Q: The target is a pectinesterase from Cannabaceae, possibly just one domain: MAASSVVIRVAQDGSGDFRTVQDAIDSVPLCNTRRTVIRLSPGIYRQPVYVPKTKNLITLAGLNPEDTVLTWNNTATRIEHHQASRVIGTGTFGCGSTIVEGEDFIAENITFENSSPEGSGQAVAIRVTADRCAFYNCRFLGWQVCPLFLGCKSFAGWIL

The starting design is a 63-residue minibinder: MLEISVDGLHVAVFEDDDGDVAVNITSYDDDDDEDSEDTIRYLGVRVTVIKINGKNHIFIYKD

Folding the sequences together gives this model.
């Protein structure tokens, strides 16, 4: 998109470069080497999100997590991706509504939501396999089994 | 698989069917103003959760 500075704007009303987050991600060059900031206007974006291994250095930047929501309803028993770029779908452990495989991924001020109802099986908000990922002031809404234990902080499986 | 609750987050670290190590994150709405820093290490993945002024900062690295 941009020549020397890469900022891509997403707005559902069409005022940005793209109306959906995935279209912005799809526009990023293969084997990307430039930090590419995808700025999300406030809104509820109802589509799965996939950041493939071929698209590194992507930043998703929302205004605030309360009004910038990425939501979808993948579950352990029903997994849908925008399939042209999807290679794997065996997610009995982690069917995320957002899936990140591209390295050096950053997200800021975004809510990642799996909107599946309780009892639909495990329905996680985000699944990350990439190295060097950071999330600043993000929320992750979904359903996950209660962890039993972490040896360094809590005996009962909670750090409260 | 490792599943843990840290600073209002449920974090799972596991090896998926392709042999990749994956991290799943789910929030629990338990925001308070208490600052914290916690690090989870499992299967060569490090997940650091830092809470500053009620806002989380999450970092995922491979060792």
């Amino acid at each position: 998109m941009a020549a020397s500075s890469v900022v891509i704007r997403v707005a559902q009303d069409g005022s940005g470069d793209f109306r959906t987050v995935q279209d912005a991600i799809d526009s990023v060059p293969l084997c990307n080497t430039r930090r590419t900031v995808i700025r999300l206007s406030p809104g509820i974006y109802r589509q799965p999100v996939y950041v493939p291994k071929t698209k590194n250095l992507i930043t998703l930047a929302g205004l605030n997590p309360e009004d910038t929501v990425l939501t979808w309803n993948n579950t352990a028993t029903r997994i849908e991706h925008h399939q042209a770029s999807r290679v794997i779908g065996t997610g009995t452990f982690g069917c995320g509504s957002t899936i990140v495989e591209g390295e050096d991924f950053i997200a800021e001020n975004i809510t990642f939501e799996n909107s599946s109802p309780e009892g639909s099986g495990q329905a996680v908000a985000i699944r990350v396999t990439a190295d060097r990922c950071a999330f600043y002031n993000c929320r992750f809404l979904g359903w996950q089994v209660c962890p039993l234990f972490l040896g360094c902080k809590s005996f009962a499986g909670w750090i409260l | 698989m490792l599943e843990i609750s840290v600073d209002g987050l449920h974090v799972a670290v596991f090896e998926d069917d392709d042999g990749d190590v994956a991290v799943n994150i789910t929030s629990y709405d338990d925001d308070d103003d208490e600052d914290s820093e916690d690090t989870i290490r499992y299967l060569g993945v490090r997940v650091t959760v830092i809470k500053i002024n009620g806002k989380n900062h999450i970092f995922i690295y491979k060792d």

Where do they meet?

A: Two binder strands pair with the target's backbone. Binder residues 23–27 run along target Ile126, Val128 and Phe140, while residues 56–60 follow the target from Asn137 back to Arg132. Residues numbered up to 63 here are the binder's, and higher ones are the target's. All structures and binding outcomes are computed by a model, not measured.

Q: The best design so far serves as each mutant's parent. Does S5V with V23D and Y61W exceed, retain or fall short of its binding?

A: It is predicted to fall far short. In the parent, Ser5 rests on Trp158, Val23 pairs with Val128 and Tyr61 lies against Arg132. The mutant has no reliable pose. Aspartate favors strands much less than valine, so it may disturb the pairing.

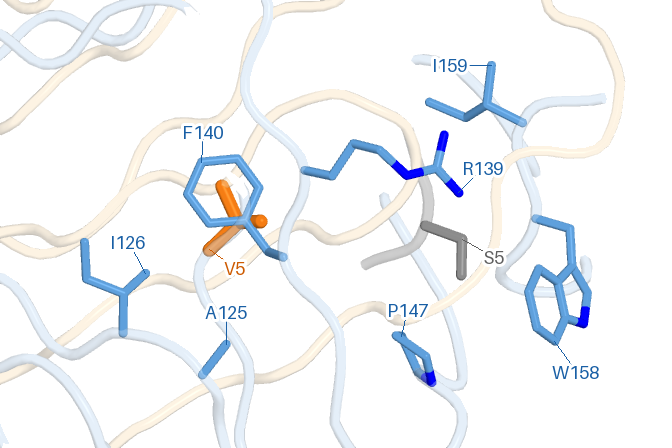
S5V on the parent's pose near Trp158 and Ile159, with the old side chain gray, the new one orange and target residues blue. Only one of the repeated predictions is pictured each time, with dashes for its possible hydrogen bonds; the description keeps to bonds found in a majority of the models.

Q: What do V6G and A22L do to the strength of the complex?

A: They weaken it greatly in the prediction. Position 6 has no steady target contact either way. Ala22 sits against Arg127, which leucine only grazes. The binder shifts, separating Asn24 from Val124 and Thr26 from Gln144. Leucine may fit poorly, or glycine may loosen the fold.

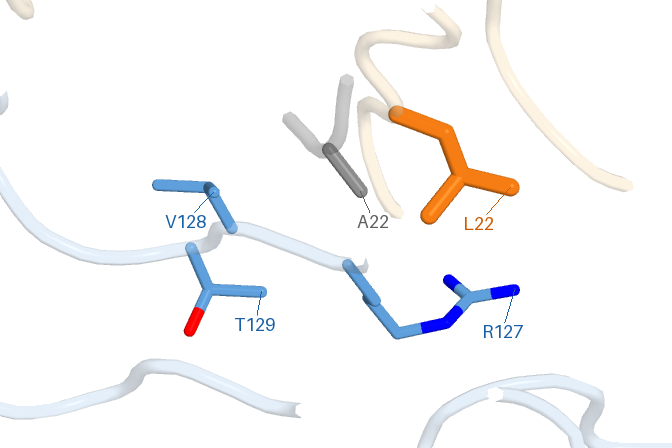
A22L beside Arg127, Val128 and Thr129.

Q: Would I4E, D17R and T26W help or hurt the interaction?

A: Neither, the model suggests, so the parent stays. Position 4 leaves Ile159, and position 17 trades Thr90 for Phe93. Trp26 loses threonine's hydrogen bond to Gln144 but lies against it and Trp143, pairing with Gly142's backbone. In the shifted pose, Ile25 gains a backbone bond and Ser27 loses a bond to Phe140. Gains and losses may cancel.

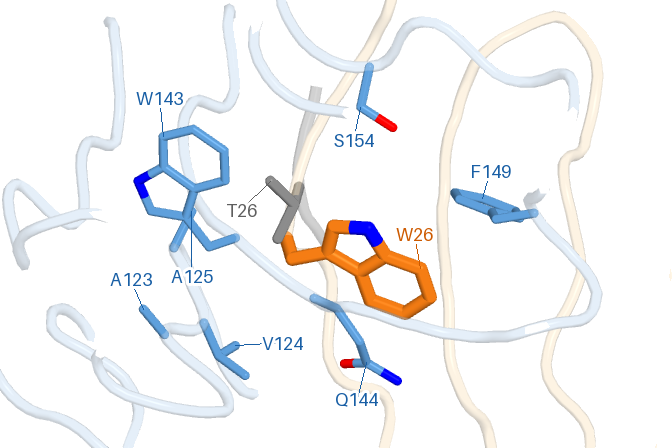
T26W near Trp143 and Gln144.

Q: How does a mutant with E3D, I4M and A22L compare with the parent?

A: Its computed binding is far weaker. Positions 3 and 4 lose their hold near Cys146 and Ile159, and Leu22 moves from Arg127 to Phe155 and Trp158. Those hydrophobic contacts apparently cannot offset a shift that breaks the Val23–Val128 pairing and the Thr26–Gln144 hydrogen bond.

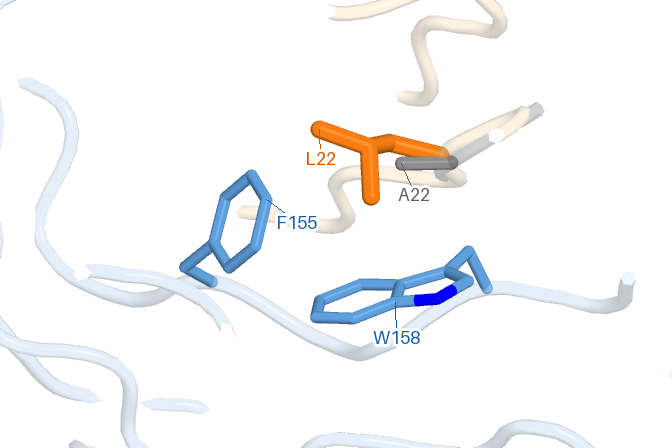
A22L near Phe155 and Trp158, with the parent laid onto the mutant's pose.

Q: What happens to the complex with D18F, I25G and S27A?

A: It is predicted to weaken sharply, with no dependable pose. Asp18 has no steady partner, but the parent's Ile25 nestles against Ile126 and Phe140, and Ser27 hydrogen-bonds to Phe140's backbone. Glycine removes that hydrophobic side chain and makes the strand more flexible, a plausible cause.

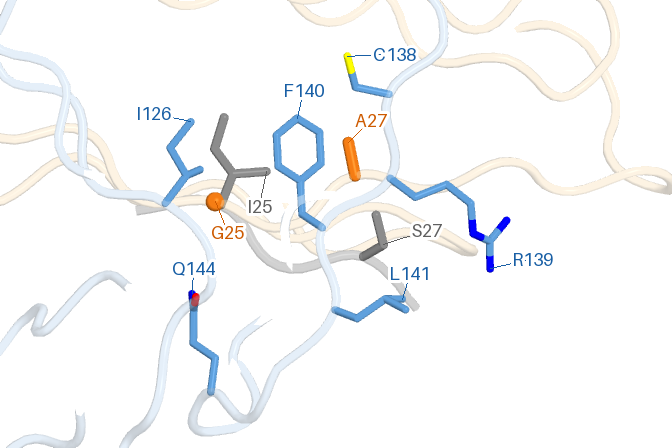
I25G and S27A on the parent's pose near Ile126 and Phe140.

Q: Would V23H and I25Y help or hurt?

A: Hurt badly, by prediction, and the pose is again uncertain. Val23 and Ile25 pair with Val128 and Ile126 in the parent. Both are β-branched and suit strands, whereas larger, more polar rings may not fit.

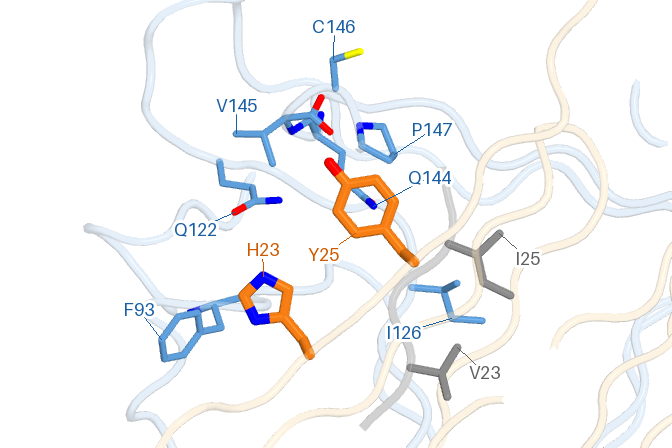
I25Y and V23H on the parent's pose near Ile126, Phe93 and Gln144.

Q: Do N24P, S27V and D38Y preserve the parent's binding?

A: The model has them falling far short, without a trustworthy pose. In the parent, Asn24 touches Val124, Ser27 bonds to Phe140, and Asp38 has no steady partner. Proline lacks a backbone NH and could disrupt the middle of this strand.

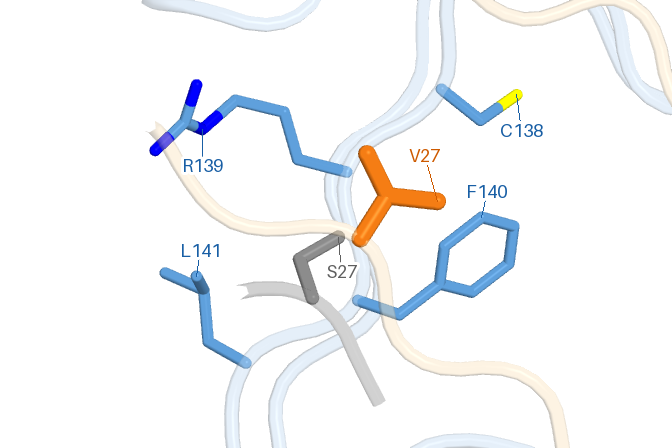
S27V on the parent's pose near Phe140 and Leu141.

Q: What do S27P, D31P and Y61R do to the complex?

A: They strengthen it in the prediction, and this mutant becomes the parent. Pro27 gives up serine's hydrogen bonds to Phe140 but nestles among Ala125, Phe140, Leu141 and Gly142. Position 31 remains out of steady contact, and Arg61 only brushes Asp131 and Arg132. The binder shifts, adding backbone bonds from Ile25 to Ala125 and Asn56 to Cys138, while Thr26 leaves Gln144. Proline's nonpolar ring may suit the strand's end, though its contribution is not isolated.

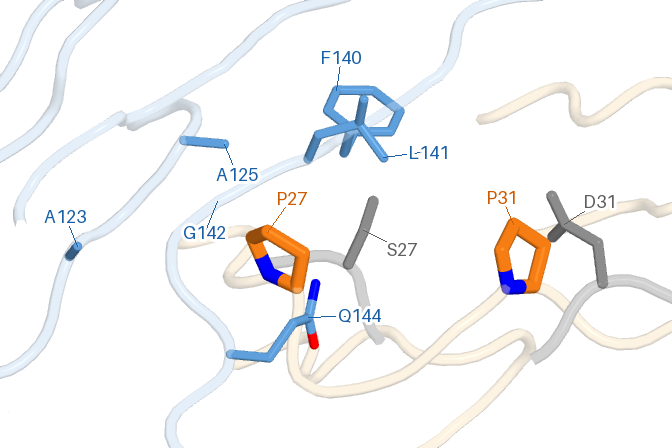
S27P and D31P with Ala125, Phe140 and Leu141, the parent laid onto the mutant's pose.

Q: Would D16E, D18G and I60K help or hurt?

A: They are expected to hurt greatly, and no convincing pose emerges. The parent's Asp16 and Asp18 contribute little contact, but Ile60 leans on Val128 and pairs with Arg132 and Cys133. A charge probably suits that hydrophobic spot poorly.

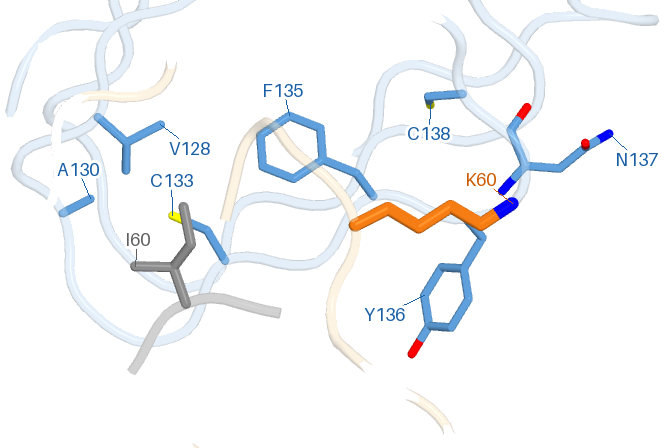
I60K on the parent's pose near Val128, Cys133 and Phe135.

Q: Does T26Y with I58R exceed, retain or fall short of the parent's binding?

A: It falls far short in the model, which cannot place it confidently. The parent's Thr26 skims residues 122–125, while Ile58 lies against Phe135 and Phe140. Tryptophan at 26 was tolerated in an earlier mutant, so arginine's charge between two phenylalanines is the likelier problem.

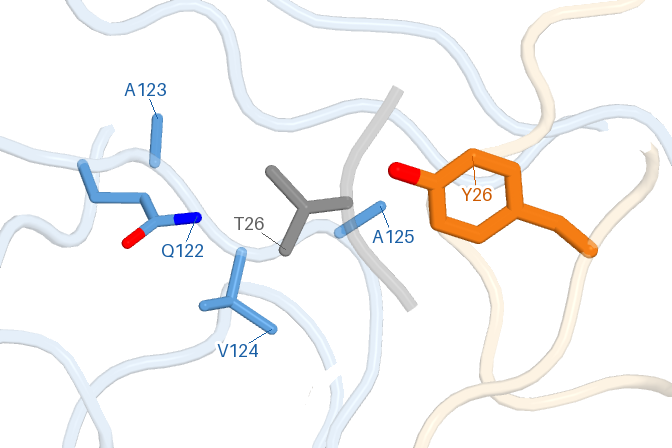
T26Y on the parent's pose beside Gln122, Ala123, Val124 and Ala125.

Q: What do E3Q and N56I do to binding strength?

A: They raise it, by prediction, and both carry forward into the new parent. Position 3 has no steady target contact, and Ile56 keeps asparagine's backbone bonds to Asn137 and Cys138. These contacts do not explain the gain.

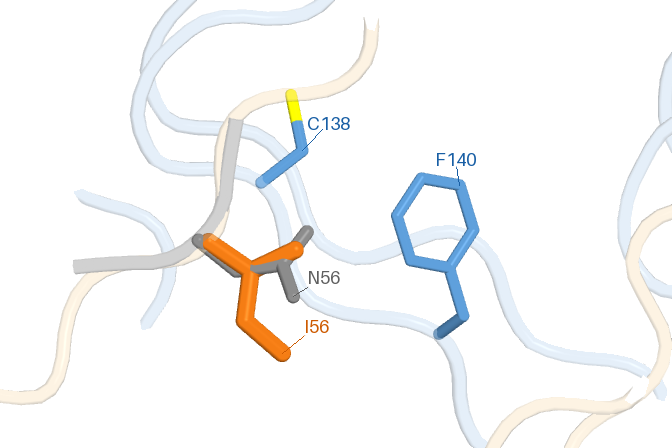
N56I near Cys138 and Phe140.

Q: Would H10L, T26G and K55E help or hurt?

A: Hurt considerably, the model says. Position 10 moves from the edge of Gln122 onto Gln144, and Glu55 touches Asn137 as lysine does. Gly26 loses threonine's packing against Gln122, Ala123 and Val124, and the binder shifts. The paired strand may need a side chain here.

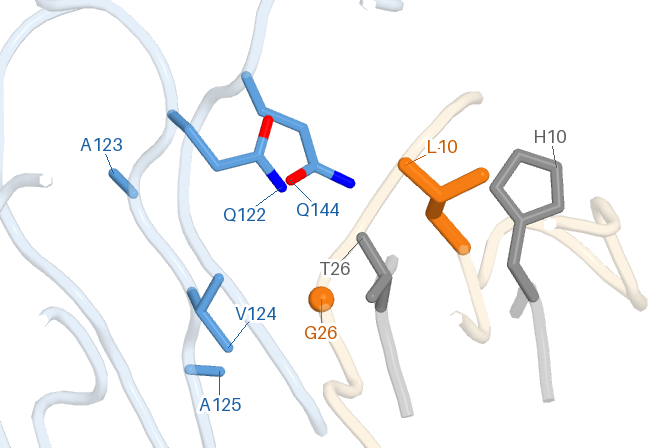
T26G and H10L near Gln122, Val124 and Gln144.

Q: How do I56Q and R61Y compare with the parent?

A: They roughly retain its predicted binding, and the parent stays. Gln56 keeps both backbone bonds, and Tyr61 settles against Arg132, which arginine only brushes. Unless the effects cancel, neither isoleucine nor arginine is essential here.

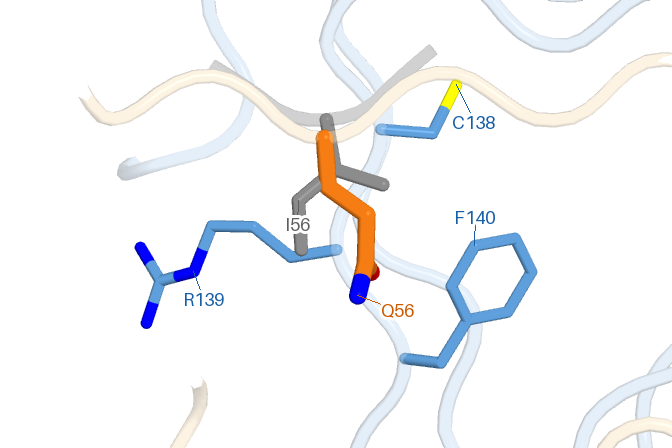
I56Q near Cys138, Arg139 and Phe140.

Q: What do H57M and R61T do to the complex?

A: They weaken it in the prediction. His57 lies against Tyr136 and Asn137 and hydrogen-bonds to Asn137's backbone. Methionine keeps only Tyr136, and Ile56 loses its bond to Cys138. Position 61 stays marginal, so losing histidine's polar ring seems the likelier cause.

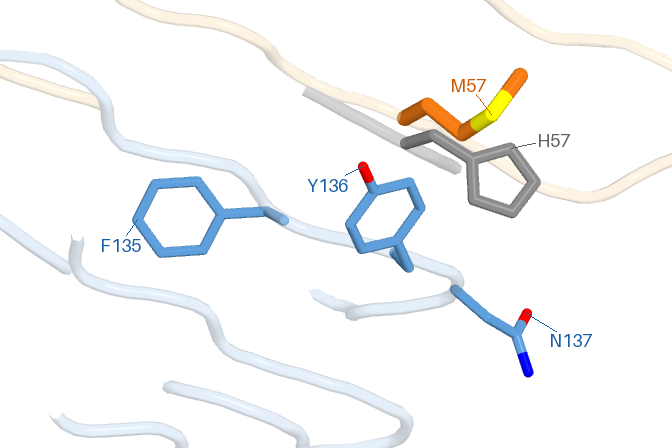
H57M beside Tyr136 and Asn137.

Q: Would K55N, H57S and I60D help or hurt?

A: They are predicted to hurt greatly. Asn55 adds hydrogen bonds to Asn137 and Arg139, and Ser57 keeps histidine's hydrogen bond but not its packing. Asp60 bonds to the backbone of Arg132 and Cys133 but loses Val128. Polar contacts apparently cannot replace that packing.

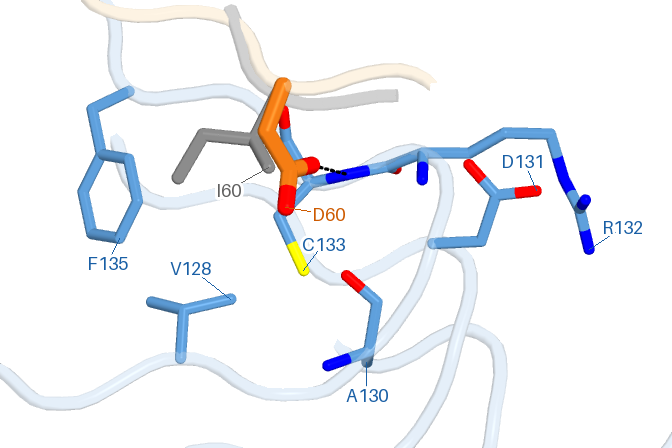
I60D near Val128, Arg132 and Cys133.

Q: Do L9I, Y28I and R61K retain the parent's binding?

A: They fall far short in the model. Ile9 touches Phe140 as leucine does, Ile28 rests more fully on Gln144 than tyrosine does, and Lys61 remains marginal at Asp131 and Arg132. The contacts leave this drop unexplained.

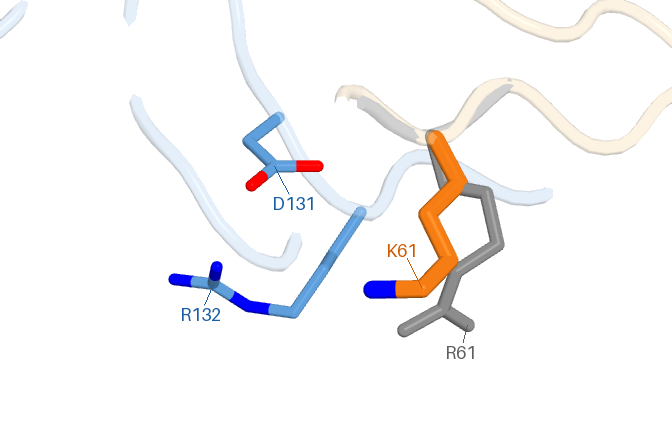
R61K near Asp131 and Arg132, with the parent laid onto the mutant's pose.

Q: What do A22L and I58Y do to the complex?

A: They weaken it greatly, by prediction, and the binder adopts a different pose. Tyr58 keeps isoleucine's contacts with Phe135 and Phe140, but position 22 leaves residues 127–129 for Ile159. Every mutant containing A22L moves and fares badly, suggesting limited room, although it never appears alone.

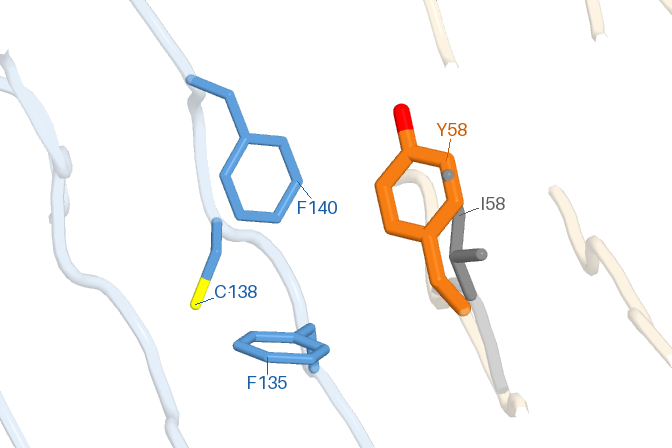
I58Y near Phe135 and Phe140, with the parent laid onto the mutant's pose.

Q: Which design is best overall?

A: The one carrying E3Q, S27P, D31P, N56I and Y61R: MLQISVDGLHVAVFEDDDGDVAVNITPYDDPDDEDSEDTIRYLGVRVTVIKINGKIHIFIRKD

It is predicted to bind far better than the start, with a confidently modelled interface.

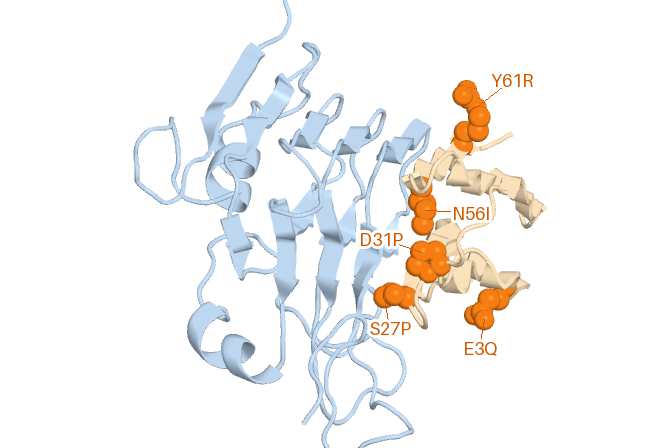
The final complex, target pale blue and binder pale orange, with side chains that differ from the start as orange spheres.

Q: What does this target want from a binder?

A: The predictions favor two strands paired with its backbone, one along Ala125–Val128 and the other along Arg132–Cys138. They favor branched hydrophobic side chains at binder positions 23, 25, 58 and 60, with the isoleucines covering target Ile126, Val128, Phe135 and Phe140. Proline at 27 fits against Phe140 and Leu141, histidine at 57 offers both packing and a hydrogen bond, and alanine suits 22. Position 56 appears to accept isoleucine or glutamine.

They disfavor charges at 23, 58 and 60, glycine or proline within 24–26, and leucine at 22. Because every mutant combines mutations, these preferences for individual positions remain inferences.